# Side-chain changes in a minibinder against a bacterial TIR domain

How can a small helical protein cover a surface that mixes greasy side chains, exposed backbone and polar groups? Burying nonpolar atoms is generally favorable, but a polar group that loses its water needs a new partner. A largely helical site on a bacterial TIR domain-containing protein posed this problem for a three-helix binder of 63 residues.

Target sequence: MPKSRKRQPVKAKRRKRSRSGYVVFVSHSSLDAWIASVIAEKIKALGAECWLDEKDLEGGDIVVDEIIRGINACHEAVVLVSPNSVRSQWVSFEIGGVLAQHKRVTPILNNVKPNEMAPMQGIKAIDLNKFDQFLAELKRRITRR

Starting binder: SERERQFAAELEELLEEFWRQIEEPGISSEDGVRAWQDFLRKVREALRRYGLSERFLARFLAQ

Predicted structure:
């Protein structure tokens, strides 16, 4: 619920959960992290909070509960659909959780055709080359609140 | 790795059933949330039955 936003207190670490506002969950394969970070920066520039789906498995402390918390806290999700993620059970798990709560999911296609998104085939997707179109629509949802 | 294969097969079935539930036309928000919570509970119960951790689940799903 956006209201007059209070100034954040000084924090020792960067956290996004204390801010009121519109939260976008960004689902992606760890192999697409660079593109996902650019997407997240553009979303944040619109004034939204962004929950970037961090799947760092190398030093290995992904906590499933934190992912579930992000899914439950978001207002909508963006999923970066690429050859790295199109058959990902992680992405299927996350997007299913968002859809189950009747939240909007927008697939952003990078080198994948719409008919290759088996669990999301009924959802209107946007090509990565047209990402500015998604941002314009998102801005309207953020300000309409 | 037999336990891991058995869990993988069960997880696939749980995901398919979950998606069937949430894809039902006209499903309410409350029923969607219930399906999500039931799915998560079943996954965690399966992990316990096969003696597998949530770290295993995270690595498995990331493949």
């Amino acid at each position: 619920m956006p209201k007059s936003r209070k100034r954040q207190p000084v924090k020792a670490k960067r956290r996004k959960r204390s801010r009121s506002g519109y939260v976008v969950f960004v689902s992606h394969s760890s192999l697409d992290a660079w593109i996902a970070s650019v997407i997240a920066e553009k979303i944040k520039a619109l004034g939204a909070e962004c929950w970037l789906d961090e799947k760092d498995l190398e030093g290995g402390d992904i906590v499933v509960d934190e992912i579930i918390r992000g899914i439950n806290a978001c207002h909508e999700a963006v999923v970066l659909v690429s050859p790295n993620s199109v058959r990902s059970q992680w992405v299927s798990f996350e997007i299913g959780g968002v859809l189950a709560q009747h939240k909007r999911v927008t697939p952003i296609l990078n080198n994948v055709k719409p008919n290759e998104m088996a669990p999301m085939q009924g959802i209107k997707a946007i090509d990565l080359n047209k990402f500015d179109q998604f941002l314009a629509e998102l801005k309207r949802r953020i300000t309409r609140r | 790795s037999e336990r891991e294969r058995q869990f993988a097969a069960e997880l696939e079935e749980l995901l398919e059933e979950f998606w069937r539930q949430i894809e039902e036309p006209g499903i309410s928000s409350e029923d969607g949330v219930r399906a999500w919570q039931d799915f998560l509970r079943k996954v965690r119960e399966a992990l316990r039955r096969y003696g597998l951790s949530e770290r295993f689940l995270a690595r498995f799903l990331a493949q």

Binder helix 1 lay along the target's Q89 to A100 stretch, helix 2 reached from target D65 to H102, and helix 3 met target I62 and W90. All structures, and every verdict on binding, were computed rather than measured. Each mutant was made from the running best, initially the starting binder, and compared with it.

## F60W

The F60W change seemed to help predicted binding. On binder helix 3, phenylalanine had only grazed target Q89, whereas tryptophan packed against it, presumably because the larger indole reached farther. Binder W19 also gained packing against target S92. The change was carried forward.

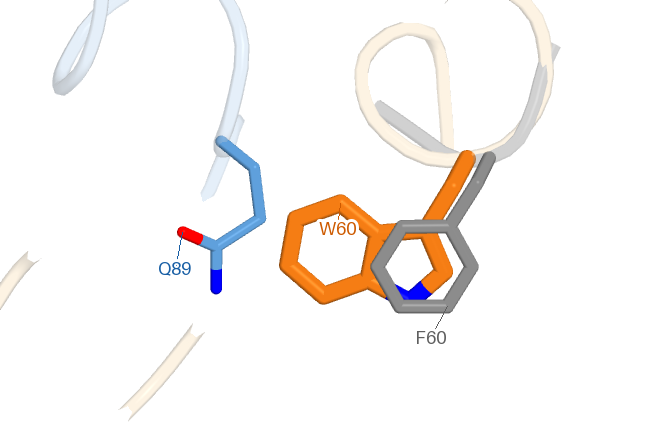
F60W beside target Q89, with the old side chain gray, the new one orange and the target's residues blue. Only one of the repeated predictions is pictured each time, with dashes for its possible hydrogen bonds; the text follows the consensus of the predictions, so the two can differ.

## L61H

If tested, L61H should come out behind the running best. Leucine on helix 3 had rested against target Q89, W90 and F93. Histidine touched target I62 and W90 and hydrogen-bonded to the latter, but left Q89 and F93. The polar ring was probably a poor substitute for nonpolar packing, and L61 stayed.

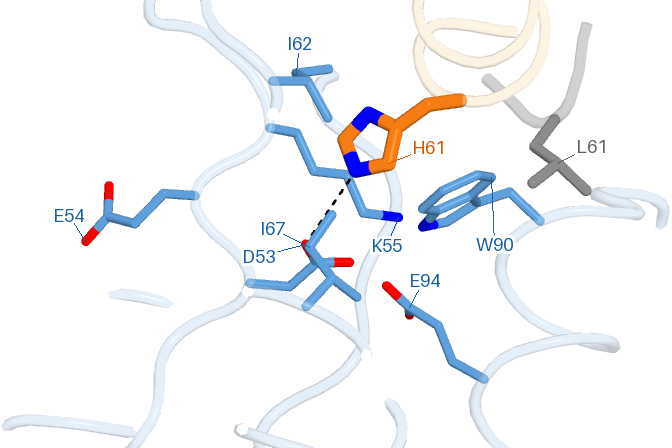
L61H with target residues including I62, I67, W90 and E94.

## F18S

F18S probably left the binder holding the target far less tightly, by prediction. The helix 1 phenylalanine had covered target G96 and A100, small residues that let a ring lie close to the backbone. Serine could not be placed reliably, so loss of that cover was only an inferred cause. F18 was retained.

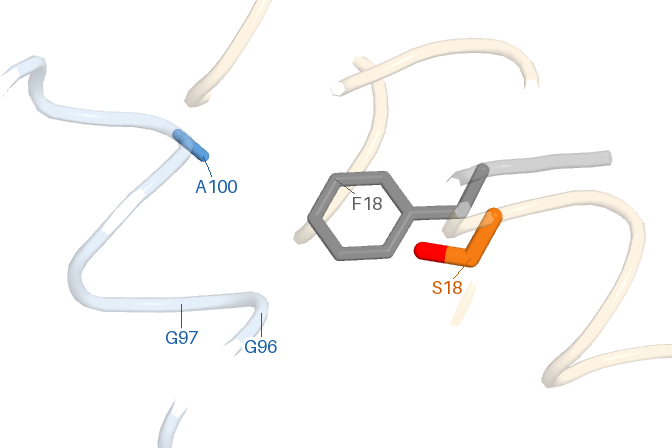
F18S with target G96, G97 and A100.

## F18W

Per the model, F18W probably impaired recognition of the target severely. Tryptophan's placement was also uncertain, leaving no contacts to compare with those of phenylalanine on target G96 and A100. Since a larger aromatic did not serve either, shape may have mattered as well as hydrophobicity. F18 again stayed.

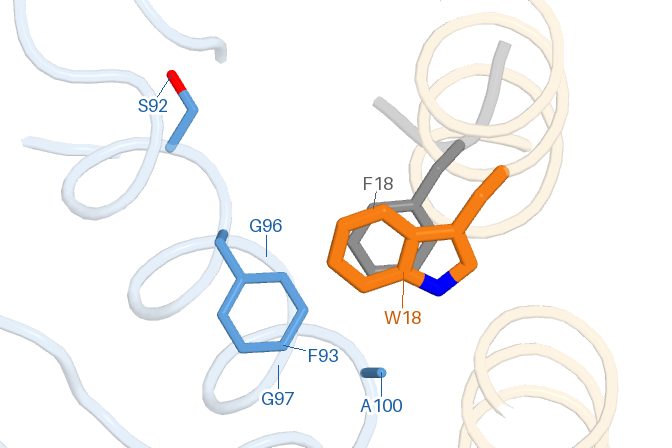
F18W with target S92, F93, G96, G97 and A100.

## Q63F

With Q63F present, the binder's hold was expected to loosen. The C-terminal glutamine had brushed target S88 and Q89, while phenylalanine found no lasting partner, although binder W19 gained contact with target M120. These small differences did not clearly explain the loss. The change was dropped.

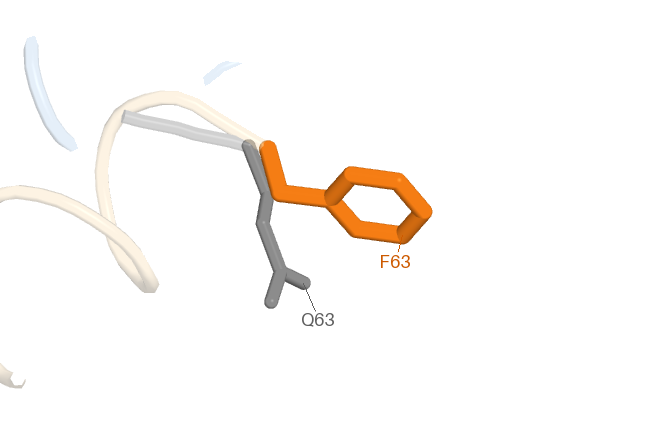
Q63F, with no target residue near enough to be drawn.

## S29R

The S29R change seemed to improve predicted binding. Serine on helix 2 had touched target H102; arginine lay against both Q101 and H102, and binder W19 picked up target M120. No salt bridge appeared, so added packing was a likelier cause than charge pairing. S29R joined F60W in the running best.

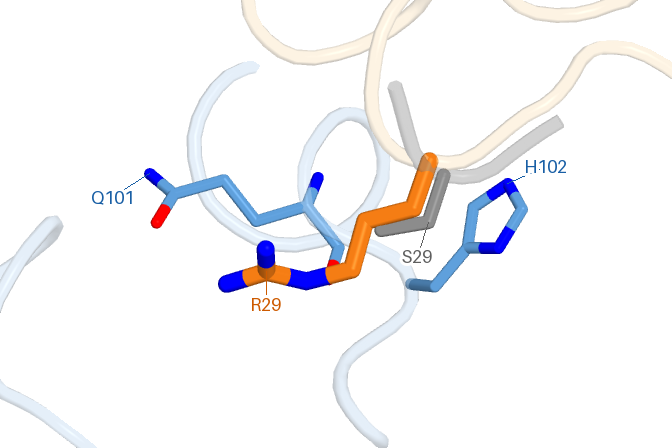
S29R with target Q101 and H102.

## R44K

In a test, R44K should come out about level with the running best. Arginine and lysine each formed a salt bridge from helix 2 to target D65, suggesting that either cation suited this carboxylate. R44 was kept.

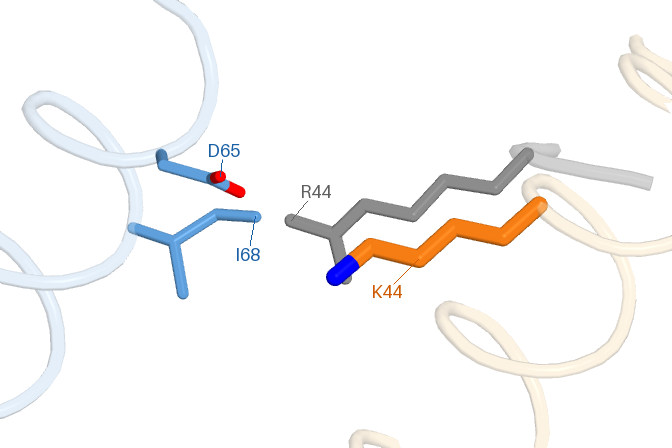
R44K with target D65 and I68.

## L57M

L57M probably left modelled binding about as tight as before. The binder's leucine on helix 3 had packed against target V64, and methionine reached target F93 as well. Ordering a flexible chain may have offset that extra contact. The running best was unchanged.

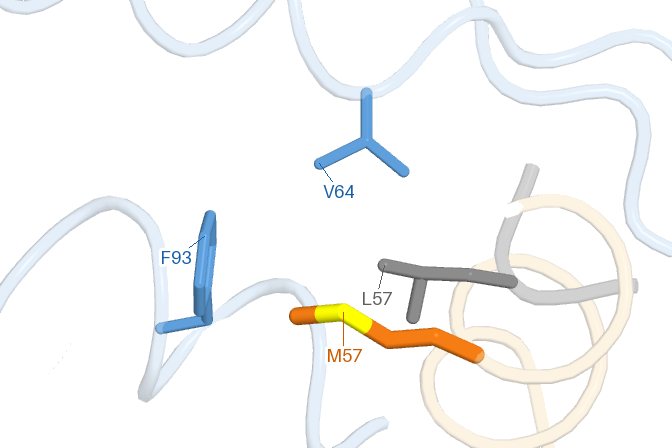
Binder L57M with target V64 and F93.

## L57F

Per the model, L57F probably enhanced recognition of the target. Like methionine, phenylalanine kept target V64 and added F93, but a rigid aromatic ring plausibly fitted them better. Binder Q63 gained a backbone hydrogen bond with target Q89, while hydrogen bonds from binder W19 to the target S92 backbone and from binder W36 to target N72 disappeared. L57F was carried forward with F60W+S29R.

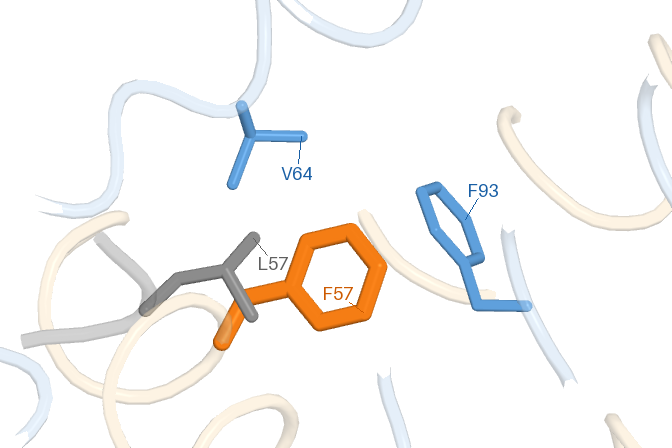
Binder L57F with target V64 and F93.

## L61Y

With L61Y in place, the binder's hold was predicted to loosen greatly. Leucine had packed against target W90 and F93, with backbone hydrogen bonds to Q89 and W90. Tyrosine instead met target I67 and W90 and hydrogen-bonded to E94, giving up F93 and those backbone bonds. Binder Q63 also lost its backbone bond, and helix 1 contacts shifted. As with histidine, a new polar interaction apparently could not replace leucine's fit, so L61 remained.

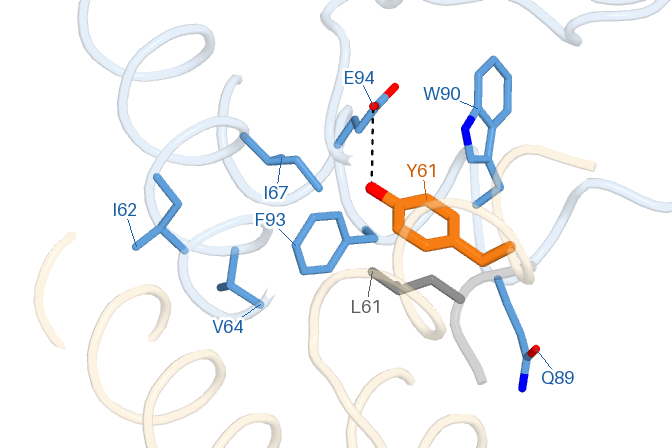
L61Y with target residues including I67, Q89, W90, F93 and E94.

## L40S

The L40S change seemed to hurt predicted binding badly. Leucine on helix 2 had spanned target I68 and F93, whereas serine scarcely reached I68. The short, polar side chain probably left a gap over this hydrophobic patch. L40 was retained.

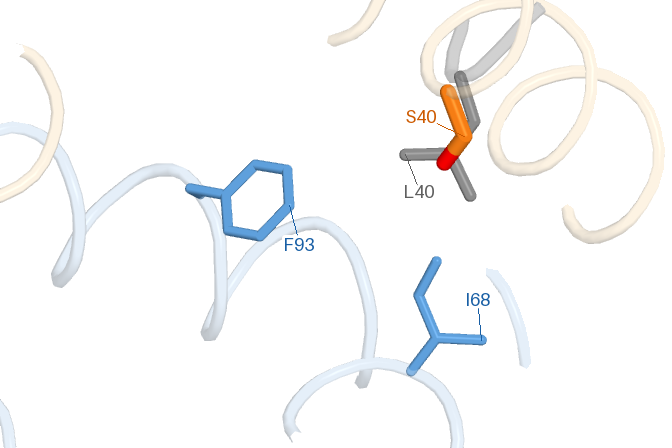
L40S with target I68 and F93.

## V33T

If tested, V33T should finish roughly even with the running best. Threonine, similar in shape to valine, preserved the backbone hydrogen bond from helix 2 to target A100 but lost packing against Q101. Binder W36 regained its bond to target N72 while binder R44 lost its salt bridge, so the effects may have cancelled. V33 stayed.

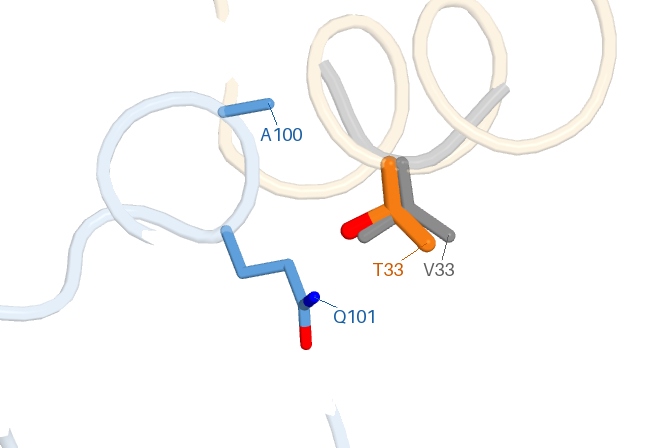
V33T with target A100 and Q101.

## E23L

E23L probably left the binder attached less tightly in the model. Glutamate on helix 1 had skimmed target M120 and Q121, and leucine only skimmed P119. Among other shifts, binder W19 traded target M120 for packing against S92 and P119, binder A58 left target I62, and binder Q63 lost its backbone bond. The cost may therefore have been indirect. E23 was kept.

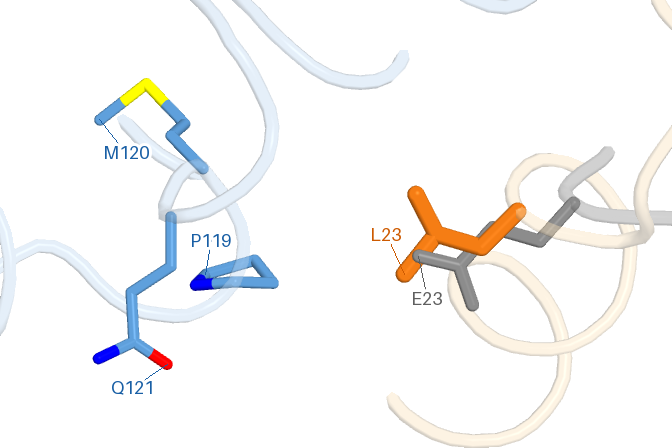
E23L with target P119, M120 and Q121.

## F57A

Per the model, F57A probably impaired recognition sharply. The ring had covered target V64 and F93, but alanine made no persistent contact, and binder W36 lost target I71. Together with leucine and methionine, this suggested that the position needed nonpolar bulk, best supplied among those tried by phenylalanine. F57 remained.

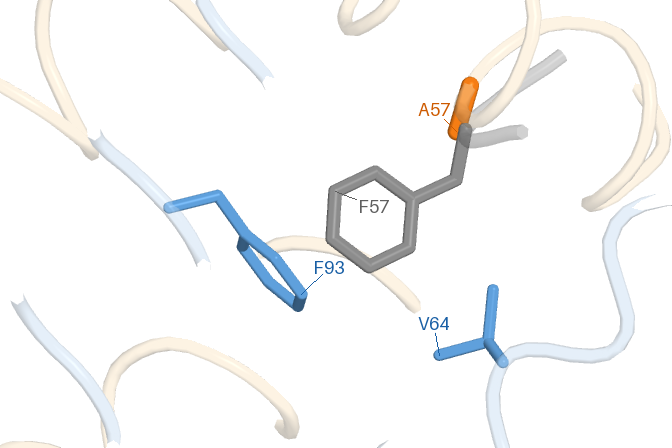
F57A with target V64 and F93.

## W19L

With W19L present, the binder's grip was expected to stay about the same. Tryptophan on helix 1 had hydrogen-bonded to target S92 and lain against I95, G96, L99 and M120; leucine kept only M120. The contacts did not explain this tolerance, a reminder that a broad footprint need not mean a large energetic contribution. W19 stayed.

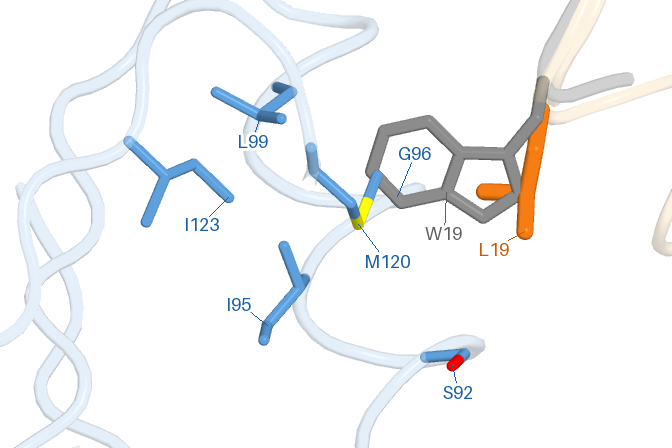
W19L with target residues including S92, I95, G96, L99 and M120.

## F18N

The F18N change seemed to do great harm to predicted binding. Asparagine made no stable contact where phenylalanine had covered target G96 and A100. A small polar amide was presumably ill suited to that shallow, nonpolar surface, and F18 was retained.

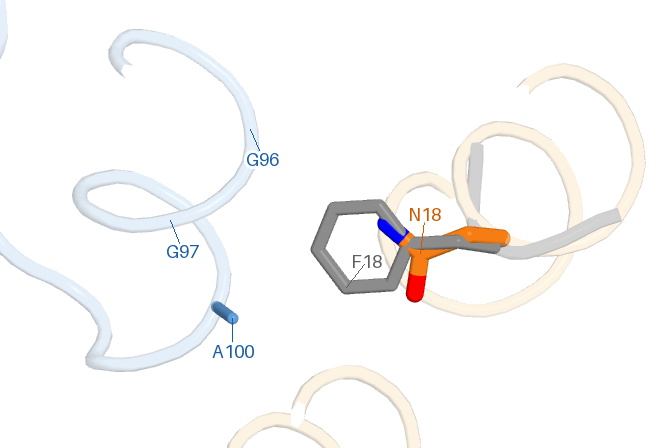
F18N with target G96, G97 and A100.

## R29P

If tested, R29P should come out about level with the running best. Proline kept arginine's contact with target H102 but not Q101, and binder R44 lost its salt bridge. Thus neither the charge at position 29 nor its Q101 contact appeared essential. Proline often suits the beginning of a helix, which may have compensated. R29 was kept.

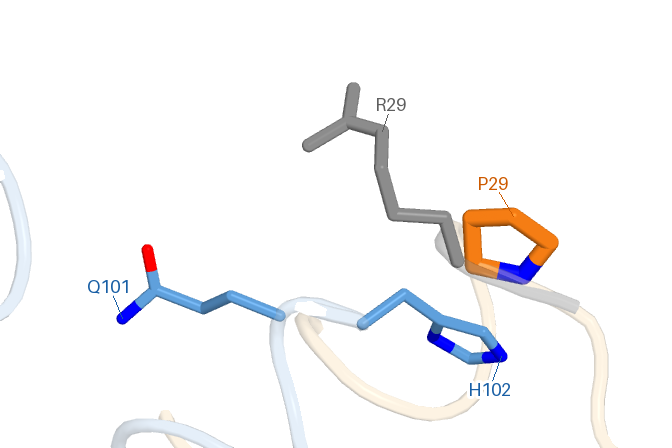
R29P with target Q101 and H102.

## F60W+S29R+L57F

The best design overall carried F60W+S29R+L57F. Its predicted binding was far better than that of the starting binder, and its interface was modelled with confidence.

Final binder: SERERQFAAELEELLEEFWRQIEEPGISREDGVRAWQDFLRKVREALRRYGLSERFFARWLAQ

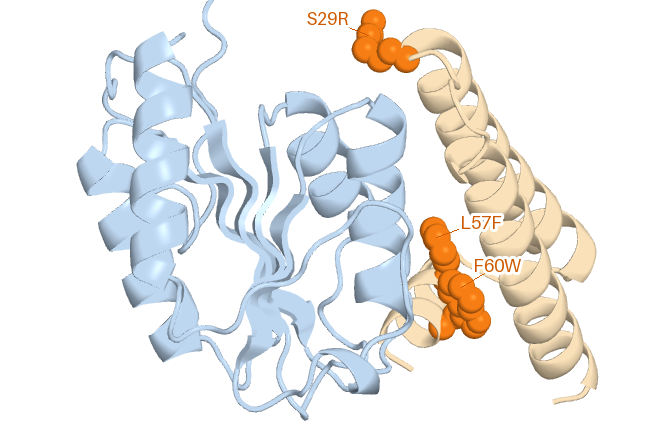
The final complex, with the target pale blue, the binder pale orange and the F60W+S29R+L57F side chains as orange spheres.

## What this target wanted from a binder

The predictions favored well-fitted nonpolar side chains on two patches. Target G96 and A100 preferred phenylalanine at binder position 18. Around target F93, the favored binder residues were L40, which also reached target I68; F57, which reached target V64; and L61, which packed against target W90 and made backbone hydrogen bonds. Binder W36 and F39 shared this patch but were never varied.

Toward the edges, the predictions favored tryptophan at binder position 60, against target Q89, and arginine or proline at position 29, against target H102. They tolerated leucine at binder position 19, threonine at 33 and lysine at 44.

They argued against adding hydrophobic residues that found little to touch, as at binder positions 23 and 63. Above all, they disfavored small side chains at 40 or 57, polar rings at 61, and either a small polar residue or the bulkier tryptophan at 18.